# Fitting a minibinder to a DUF7698 protein, edit by edit

The surface this minibinder covers is a mix of helices and loops, with exposed aromatic rings set among acidic and basic side chains. It belongs to a DUF7698 domain-containing protein from Bacillota, and the sequence used here may be just one domain of it.

Target sequence: MTNIFEETYNTMRAAQRAFKAAATDEGRNAAEAAYKEAEDRITKEGDTAWKLWRAYEISRENENEILNFDDIIWNQEVEPLTACMRENGIEAFTYSCRATDAVETLWLFKEAGCRIGEMVEVNLRKDLWGNGYEKGHAFKMSLN

Starting binder: MKFEDIEVDFDDFDEEELEILFYVFEDILDFLKRRLKSLEYKGKDGDEDAKIFKFRYPFVLFLYRKFLRYVSLRQ

Folding the sequences together gives this model.
């Protein structure tokens, strides 16, 4: 099973490094085009894939051990997100969203075959000038 | 006119302004998502007000994606 998100992450970070290292506008434009091409592979799959990608990217940046969702998930997105995670070999995630209907979303994940596990602390956002993270609380979810 | 054809230029913003803009994007997207979710829960997602939010959300998301690319390349 190919993990498109890991491949995309590595490609985009390589493009970022190339952009910073470029000495010319042509070099920067080429790096930006490579970044956009990798991003377009995700966005062509649809908004569900982009939402999962964004959560993956943020989780990597925040040094979370596994993917964390701190985002509103609409009812019709739950099954596609779950399927997308399974197709990409993601066996667990954390859910930290504080939306009014978060309990309904958790129920829908349960109906999609996820198990609601223990509560854990997660990193939500990297401090801009510090070495720390804004903390949140999440349910650990299993797709198995 | 499709909003996907809109060109956006962030070069006029300094680093502090880009930081502010990042939080503004995230706040607006959070508001739109919460509003749409609330309307869906109440069974009002077919209302005229809901149609406006359903248009605004993908537009702001499109701009946010362009902004993220701009900032990510330059961090």
């Amino acid at each position: 099973m190919t993990n498109i998100f890991e491949e995309t992450y590595n490609t985009m970070r390589a493009a970022q490094r190339a952009f910073k290292a470029a000495a010319t506008d042509e070099g920067r434009n080429a790096a930006e085009a490579a970044y956009k091409e990798a991003e377009d592979r995700i966005t062509k799959e649809g908004d569900t894939a982009w939402k999962l990608w964004r959560a993956y990217e943020i989780s990597r940046e925040n040094e979370n051990e596994i993917l964390n969702f701190d985002d509103i998930i609409w009812n019709q997105e739950v099954e596609p997100l779950t399927a997308c995670m399974r197709e990409n070999g993601i066996e667990a995630f954390t859910y930290s969203c504080r939306a009014t209907d978060a309990v309904e979303t958790l129920w829908l994940f349960k109906e999609a075959g996820c198990r609601i596990g223990e509560m854990v602390e997660v990193n939500l956002r990297k401090d801009l000038w510090g070495n720390g993270y804004e903390k949140g609380h999440a349910f650990k979810m299993s797709l198995n | 006119m499709k909003f996907e054809d809109i060109e956006v230029d962030f070069d006029d913003f300094d680093e502090e302004e880009l930081e502010i803009l990042f939080y503004v994007f995230e706040d607006i997207l959070d508001f739109l998502k919460r509003r749409l979710k609330s309307l869906e829960y109440k069974g009002k997602d077919g209302d005229e007000d809901a149609k406006i939010f359903k248009f605004r959300y993908p537009f702001v998301l499109f701009l946010y994606r362009k902004f993220l690319r701009y900032v990510s390349l330059r961090q």

The 75-residue binder lays two helices across this surface. Helix 1 meets the target's loops around Trp74 and Leu128, while helix 2 crosses the target helices bearing Phe19, Tyr35 and Trp50. All structures and binding effects here are computed, not measured. Each mutant is made from the best design so far, the working design, and compared with it.

## 1. What do p.Arg65Lys and p.Ser72Met do together?

Both edits fall in binder helix 2. Arg65 forms a salt bridge with target Asp47 and rests against Trp50, while Ser72 hydrogen-bonds to target Tyr35 and, through its backbone, Gln16.

The pair is predicted to strengthen binding and enters the working design. Lys65 keeps the arginine's partners. Met72 keeps the backbone bond but trades Tyr35 for contact with target Glu57. Methionine's longer reach may fill this space better, though neither edit is tested alone.

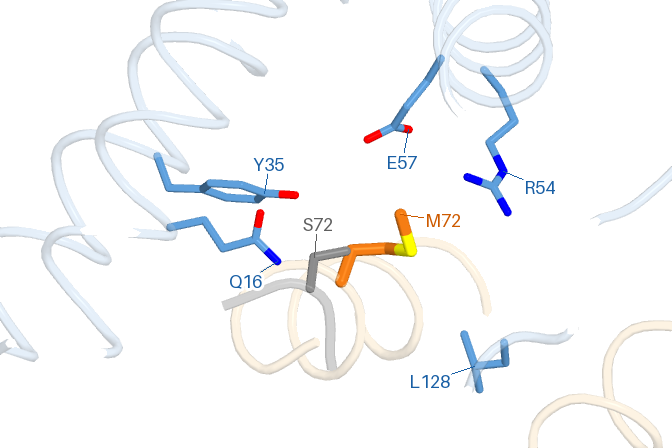
The p.Ser72Met site near target Gln16, Tyr35 and Glu57, with the old side chain gray, the new one orange and target residues blue. In every panel, a dashed line is a polar contact in that particular model; the text follows the consensus of the predictions, so the two can differ.

## 2. How does p.Glu19Thr fare?

Binder Glu19, in helix 1, touches target Trp129 and sits near Asp127, another negative charge.

The edit is predicted to be neutral and is not kept. Thr19 has no lasting target contact, so relief from repulsion may offset the lost packing.

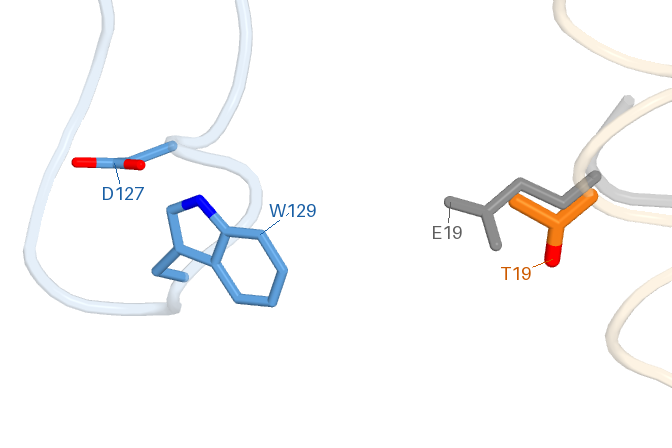
The p.Glu19Thr edit beside target Asp127 and Trp129.

## 3. What follows from p.Arg69His and p.Gln75Arg?

In helix 2, binder Arg69 lies against target Tyr35 and Lys36 and pairs with Glu39 and Asp40. The binder's last residue, Gln75, contacts target Lys20 and Leu128.

This mutant is predicted to bind more tightly, and both edits carry forward. His69 keeps the Tyr35 and Lys36 contacts and hydrogen-bonds to target Glu32 and Glu39. Arg75 forms a salt bridge with target Glu61 and touches Trp129, despite the nearby positive Arg125. Either edit could plausibly help by engaging these acidic residues.

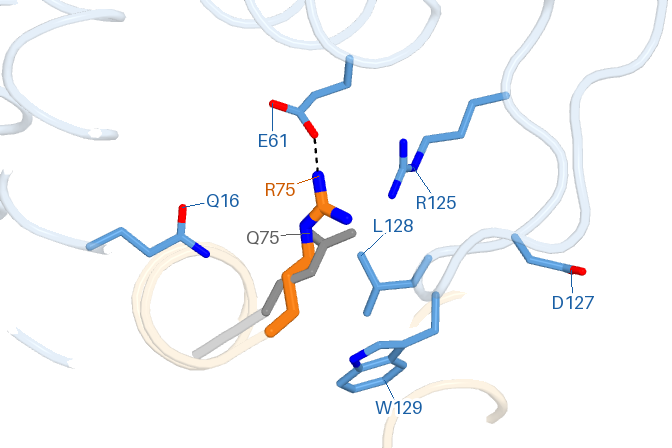
The p.Gln75Arg edit among target Gln16, Glu61, Arg125 and Trp129.

## 4. What does p.Phe62Asn change?

Binder Phe62 sits in helix 2 without a regular partner on the target.

The swap is predicted to be harmless, and the working design stays as it is. Asn62 also stays clear of the target, which probably explains why such different chemistry is tolerated.

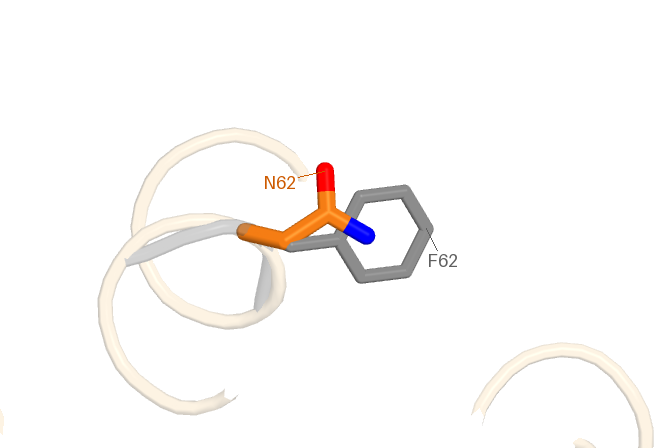
The p.Phe62Asn site, with no target residue close enough to draw.

## 5. What happens with p.Phe67Gly?

Binder Phe67, also in helix 2, only grazes target Leu128.

Glycine here is predicted to weaken binding, so phenylalanine stays. Gly67 makes no sustained contact, and binder Glu15 and Leu18 lose touch with target Trp129. The small direct contact hardly explains the result. More likely, removing the ring or adding a flexible glycine unsettles the binder's helices.

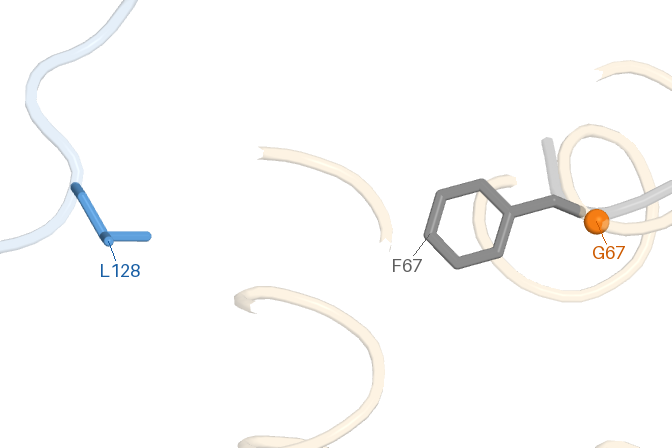
The p.Phe67Gly edit next to target Leu128.

## 6. How do p.Lys33Met and p.Met72Tyr play out?

Binder Lys33, in helix 1, pairs with target Asp71 and lies along Ile72 and Trp74. Binder Met72 rests against target Glu57 and Glu61.

The combination is predicted to be strongly deleterious and is dropped. Met33 preserves the packing but cannot form the salt bridge. Tyr72 keeps methionine's neighbors, touches target Arg13 and hydrogen-bonds to Arg54. The missing charge, the bulky ring or both may be responsible.

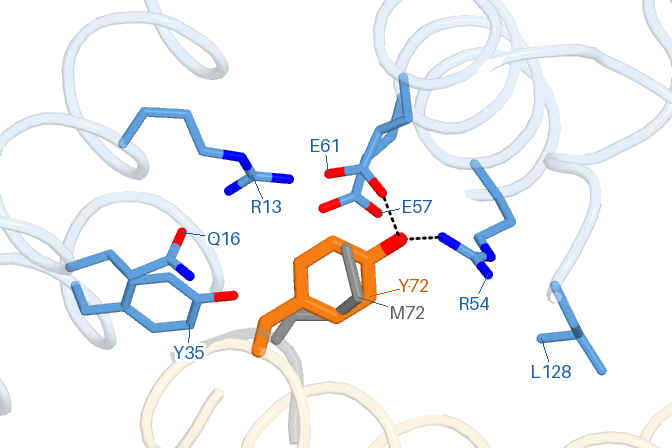
The p.Met72Tyr edit among target Arg13, Arg54, Glu57 and Glu61.

## 7. What comes of p.Lys37Thr and p.Lys65Tyr?

From helix 1, binder Lys37 forms a salt bridge with target Asp101, leans on Trp74, and hydrogen-bonds to Thr105 and the Ile73 backbone. Binder Lys65 touches target Trp50.

This mutant is predicted to bind far more weakly, so both lysines remain. The binder shifts on the target, with Thr37 meeting target Ile72, Ala99 and Thr100, and Tyr65 hydrogen-bonding to target Glu39, Trp53 and Glu57. Short, uncharged threonine probably cannot replace lysine's network, although the tyrosine could also drive the shift.

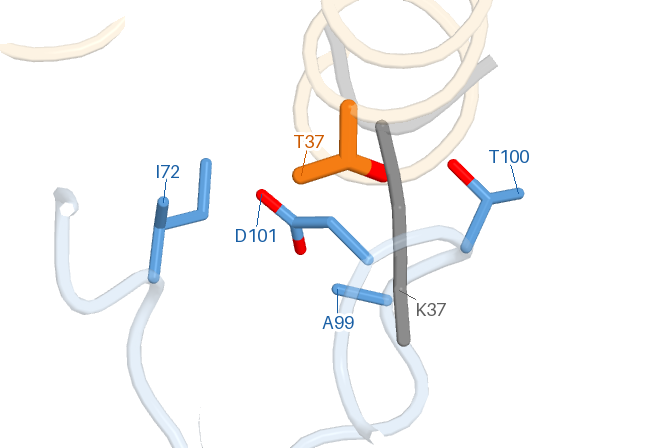
The p.Lys37Thr edit near target Ile72, Ala99, Thr100 and Asp101, with the old binder laid onto the new pose.

## 8. How does p.Lys2Asp affect binding?

Binder Lys2 lies in the N-terminal loop and has no persistent target contact.

Reversing its charge is predicted to be neutral, and the edit is left behind. Asp2 finds no partner either, so this position is probably too remote to matter.

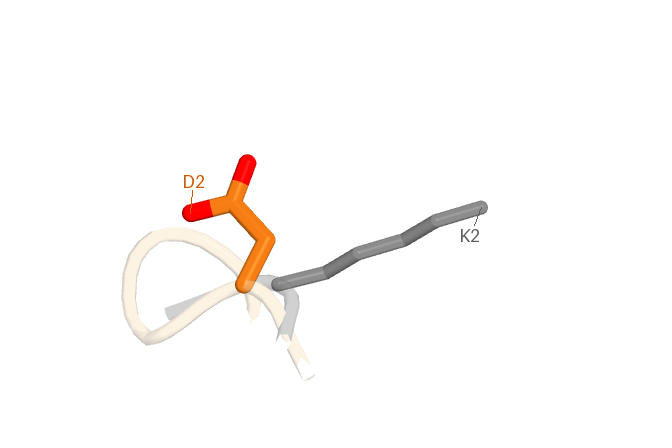
The p.Lys2Asp site, with no target residue within drawing range.

## 9. What do p.Lys33Pro and p.Lys37Met bring?

These two helix 1 lysines both touch target Trp74, with Lys33 pairing with target Asp71 and Lys37 with target Asp101.

Replacing them is predicted to be harmful, and neither edit is kept. Pro33 still touches Trp74, but Met37 only brushes its neighbors, and both salt bridges disappear. Lost charge pairing is a likely cause, and proline, which lacks a backbone hydrogen-bond donor, may also strain the helix.

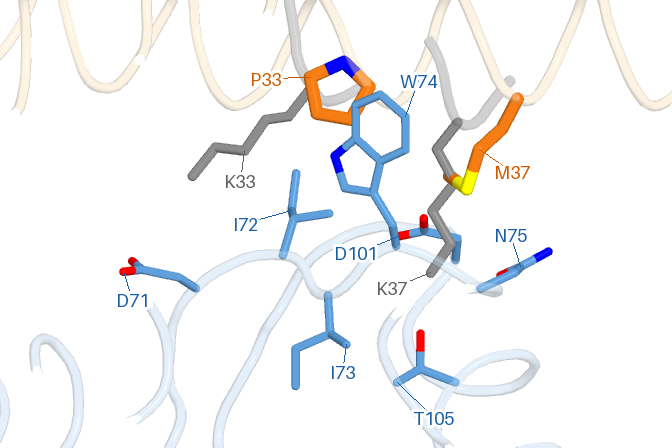
The p.Lys33Pro and p.Lys37Met edits facing target Asp71, Trp74 and Asp101.

## 10. Where do p.Leu18Phe and p.Arg75Tyr lead?

Binder Leu18, in helix 1, and the terminal Arg75 both touch target Trp129. Arg75 also pairs with target Glu61, and its backbone bonds to Gln16 and Lys20.

The edits are predicted to weaken binding greatly and are discarded. Phe18 loses hold of the target, while Tyr75 retains only the bond to Lys20. Losing both the Trp129 packing and the salt bridge probably accounts for this, though each edit's share is unknown.

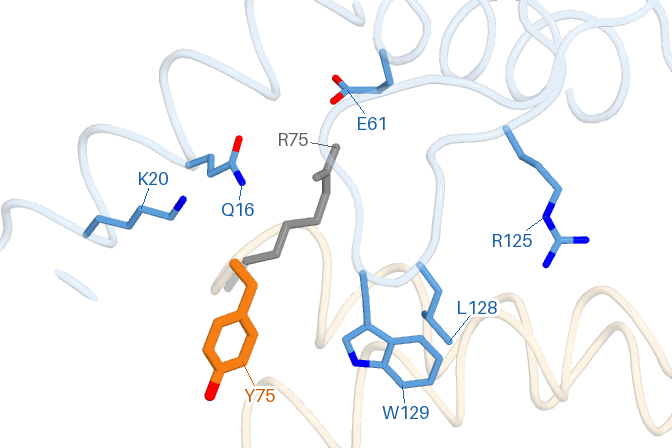
The p.Arg75Tyr edit with target Gln16, Lys20, Glu61 and Trp129.

## 11. What is the effect of p.Lys33Asp and p.Met72Lys?

Binder Lys33 has its salt bridge to target Asp71, and binder Met72 lies beside target Glu57 and Glu61.

Much weaker binding is predicted, so the working design stands. Asp33 hydrogen-bonds to target Trp74 but loses the salt bridge. Lys72 gains one with Glu61, yet comes close to positive target Arg54. Each new charge may be poorly matched to its surroundings.

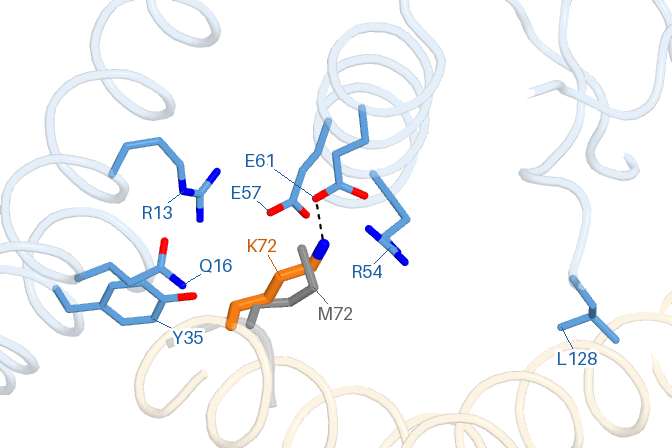
The p.Met72Lys edit near target Arg54, Glu57 and Glu61.

## 12. How do p.Glu19Lys and p.Leu68Pro fare?

Binder Glu19 now lies along the target loop from Asp127 to Trp129. In helix 2, Leu68 nestles against target Trp50 and Arg54.

Together the edits are predicted to be very harmful and are set aside. Neither new residue holds a target contact, and the binder changes position. Since threonine is tolerated at position 19 in mutant 2, a proline distorting helix 2 is the likelier cause, but lysine may contribute.

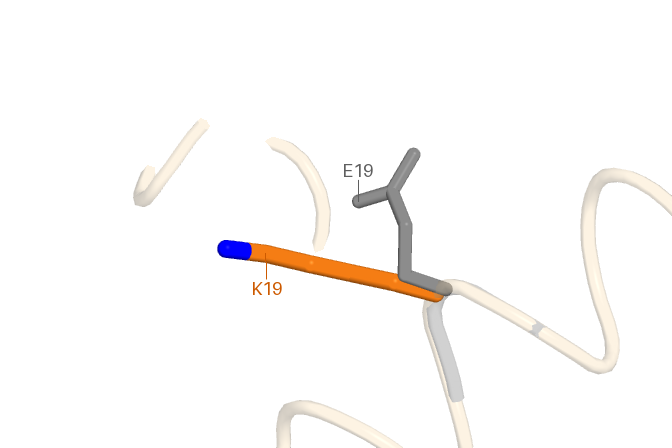
The p.Glu19Lys site, with the old binder laid onto the new pose and no target residue near enough to draw.

## 13. What does p.Tyr23Trp do?

Binder Tyr23, in helix 1, hydrogen-bonds to target Asp127 and the Lys126 backbone.

Predicted binding is about the same, and tyrosine stays. Trp23 still bonds to Asp127 and now leans on target Arg125, suggesting a roughly even trade of a hydrogen bond for packing.

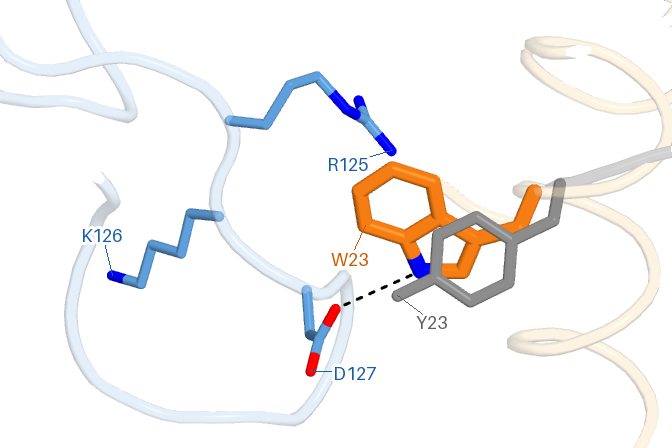
The p.Tyr23Trp edit beside target Arg125, Lys126 and Asp127.

## 14. What happens with p.Tyr23Asn and p.Glu40Pro?

Binder Tyr23 again starts with its bonds to target Lys126 and Asp127. Farther along helix 1, Glu40 skims target Trp74, Asn75 and Gln76.

This pair is predicted to be neutral and is not adopted. Asn23 hydrogen-bonds to target Arg125, and Pro40 sits against Gln76. Position 23 seems adaptable, and proline may be tolerated because it falls late in the helix.

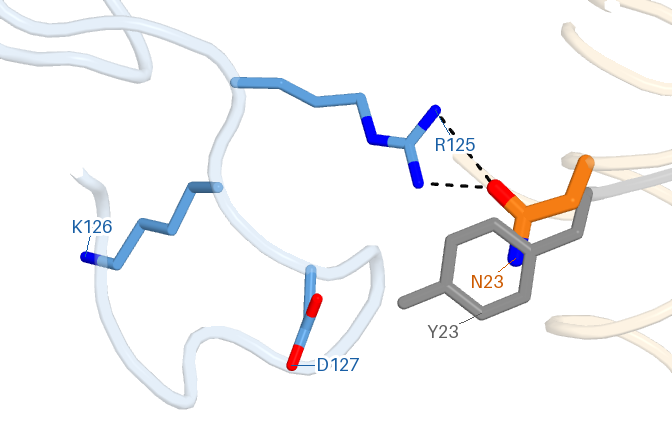
The p.Tyr23Asn edit with target Arg125, Lys126 and Asp127.

## 15. What follows from p.Leu73Asn?

Near the end of helix 2, binder Leu73 tucks among target Gln16, Phe19, Glu32 and Tyr35.

This single edit is predicted to be severely deleterious, so leucine is retained. The mutant cannot be placed reliably on the target, leaving its contacts unknown. Asparagine is close to leucine in size but polar, and presumably suits the two aromatic rings poorly.

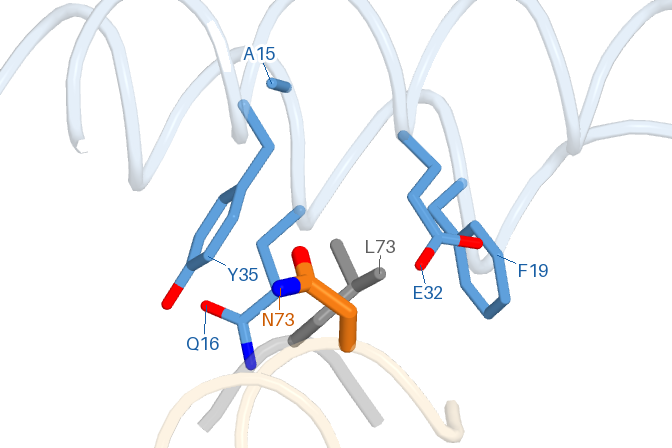
The p.Leu73Asn edit near target Gln16, Phe19, Glu32 and Tyr35, with the mutant laid onto the earlier design's pose.

## 16. How does p.Lys33Arg play out?

Binder Lys33 runs alongside target Ile72 and Trp74 and pairs with Asp71.

Arginine is predicted to be beneficial and joins the working design. Arg33 keeps the packing, hydrogen-bonds to the Ile72 backbone, and bonds to Trp74 through its own backbone. Its salt bridge is now with target Glu77. The longer side chain and broad charged tip probably fit this loop better, despite approaching positive target Lys51.

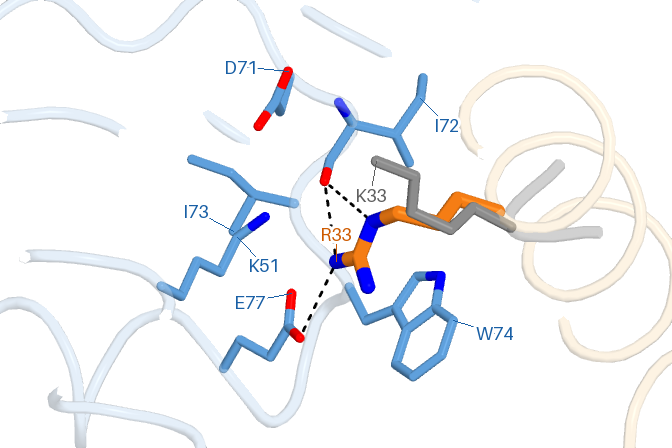
The p.Lys33Arg edit among target Lys51, Asp71, Ile72, Trp74 and Glu77.

## What this target wants from a binder

Mutant 16 is the best design overall, with a confidently modelled interface and much tighter predicted binding than the start. It carries p.Lys33Arg, p.Arg65Lys, p.Arg69His, p.Ser72Met and p.Gln75Arg.

Final binder: MKFEDIEVDFDDFDEEELEILFYVFEDILDFLRRRLKSLEYKGKDGDEDAKIFKFRYPFVLFLYKKFLHYVMLRR

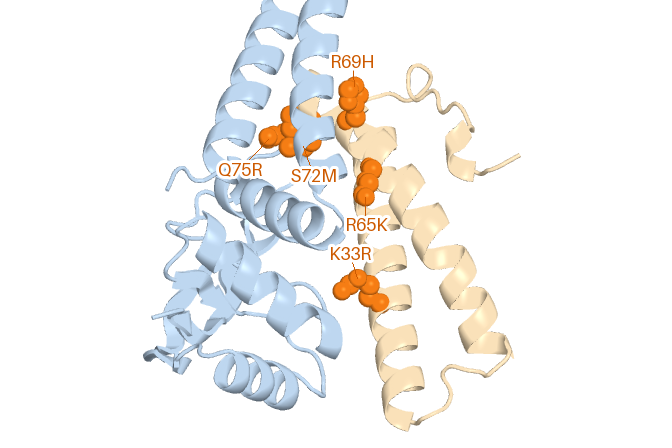
The final complex, with the target pale blue, the binder pale orange and side chains that differ from the start as orange spheres.

On binder helix 1, the predictions favor long, positive side chains that can lie against target Trp74 and still reach an acid: arginine at 33 for target Glu77, and lysine at 37 for target Asp101. On helix 2, they favor hydrophobic Leu73 against target Phe19 and Tyr35, along with leucine at 68, lysine at 65 beside target Trp50, hydrogen-bonding histidine at 69 and flexible methionine at 72. A terminal arginine ties the binder to target Glu61 and Trp129. Of these preferences, only those at 33 and 73 rest on single edits.

Binder positions 2, 23, 40 and 62 tolerate the edits tried, and 19 accepts threonine. The predictions argue against a polar residue at 73 or glycine at 67 and, less certainly because the edits come in pairs, against proline at 68 or removing the positive charge at 33, 37 or 75.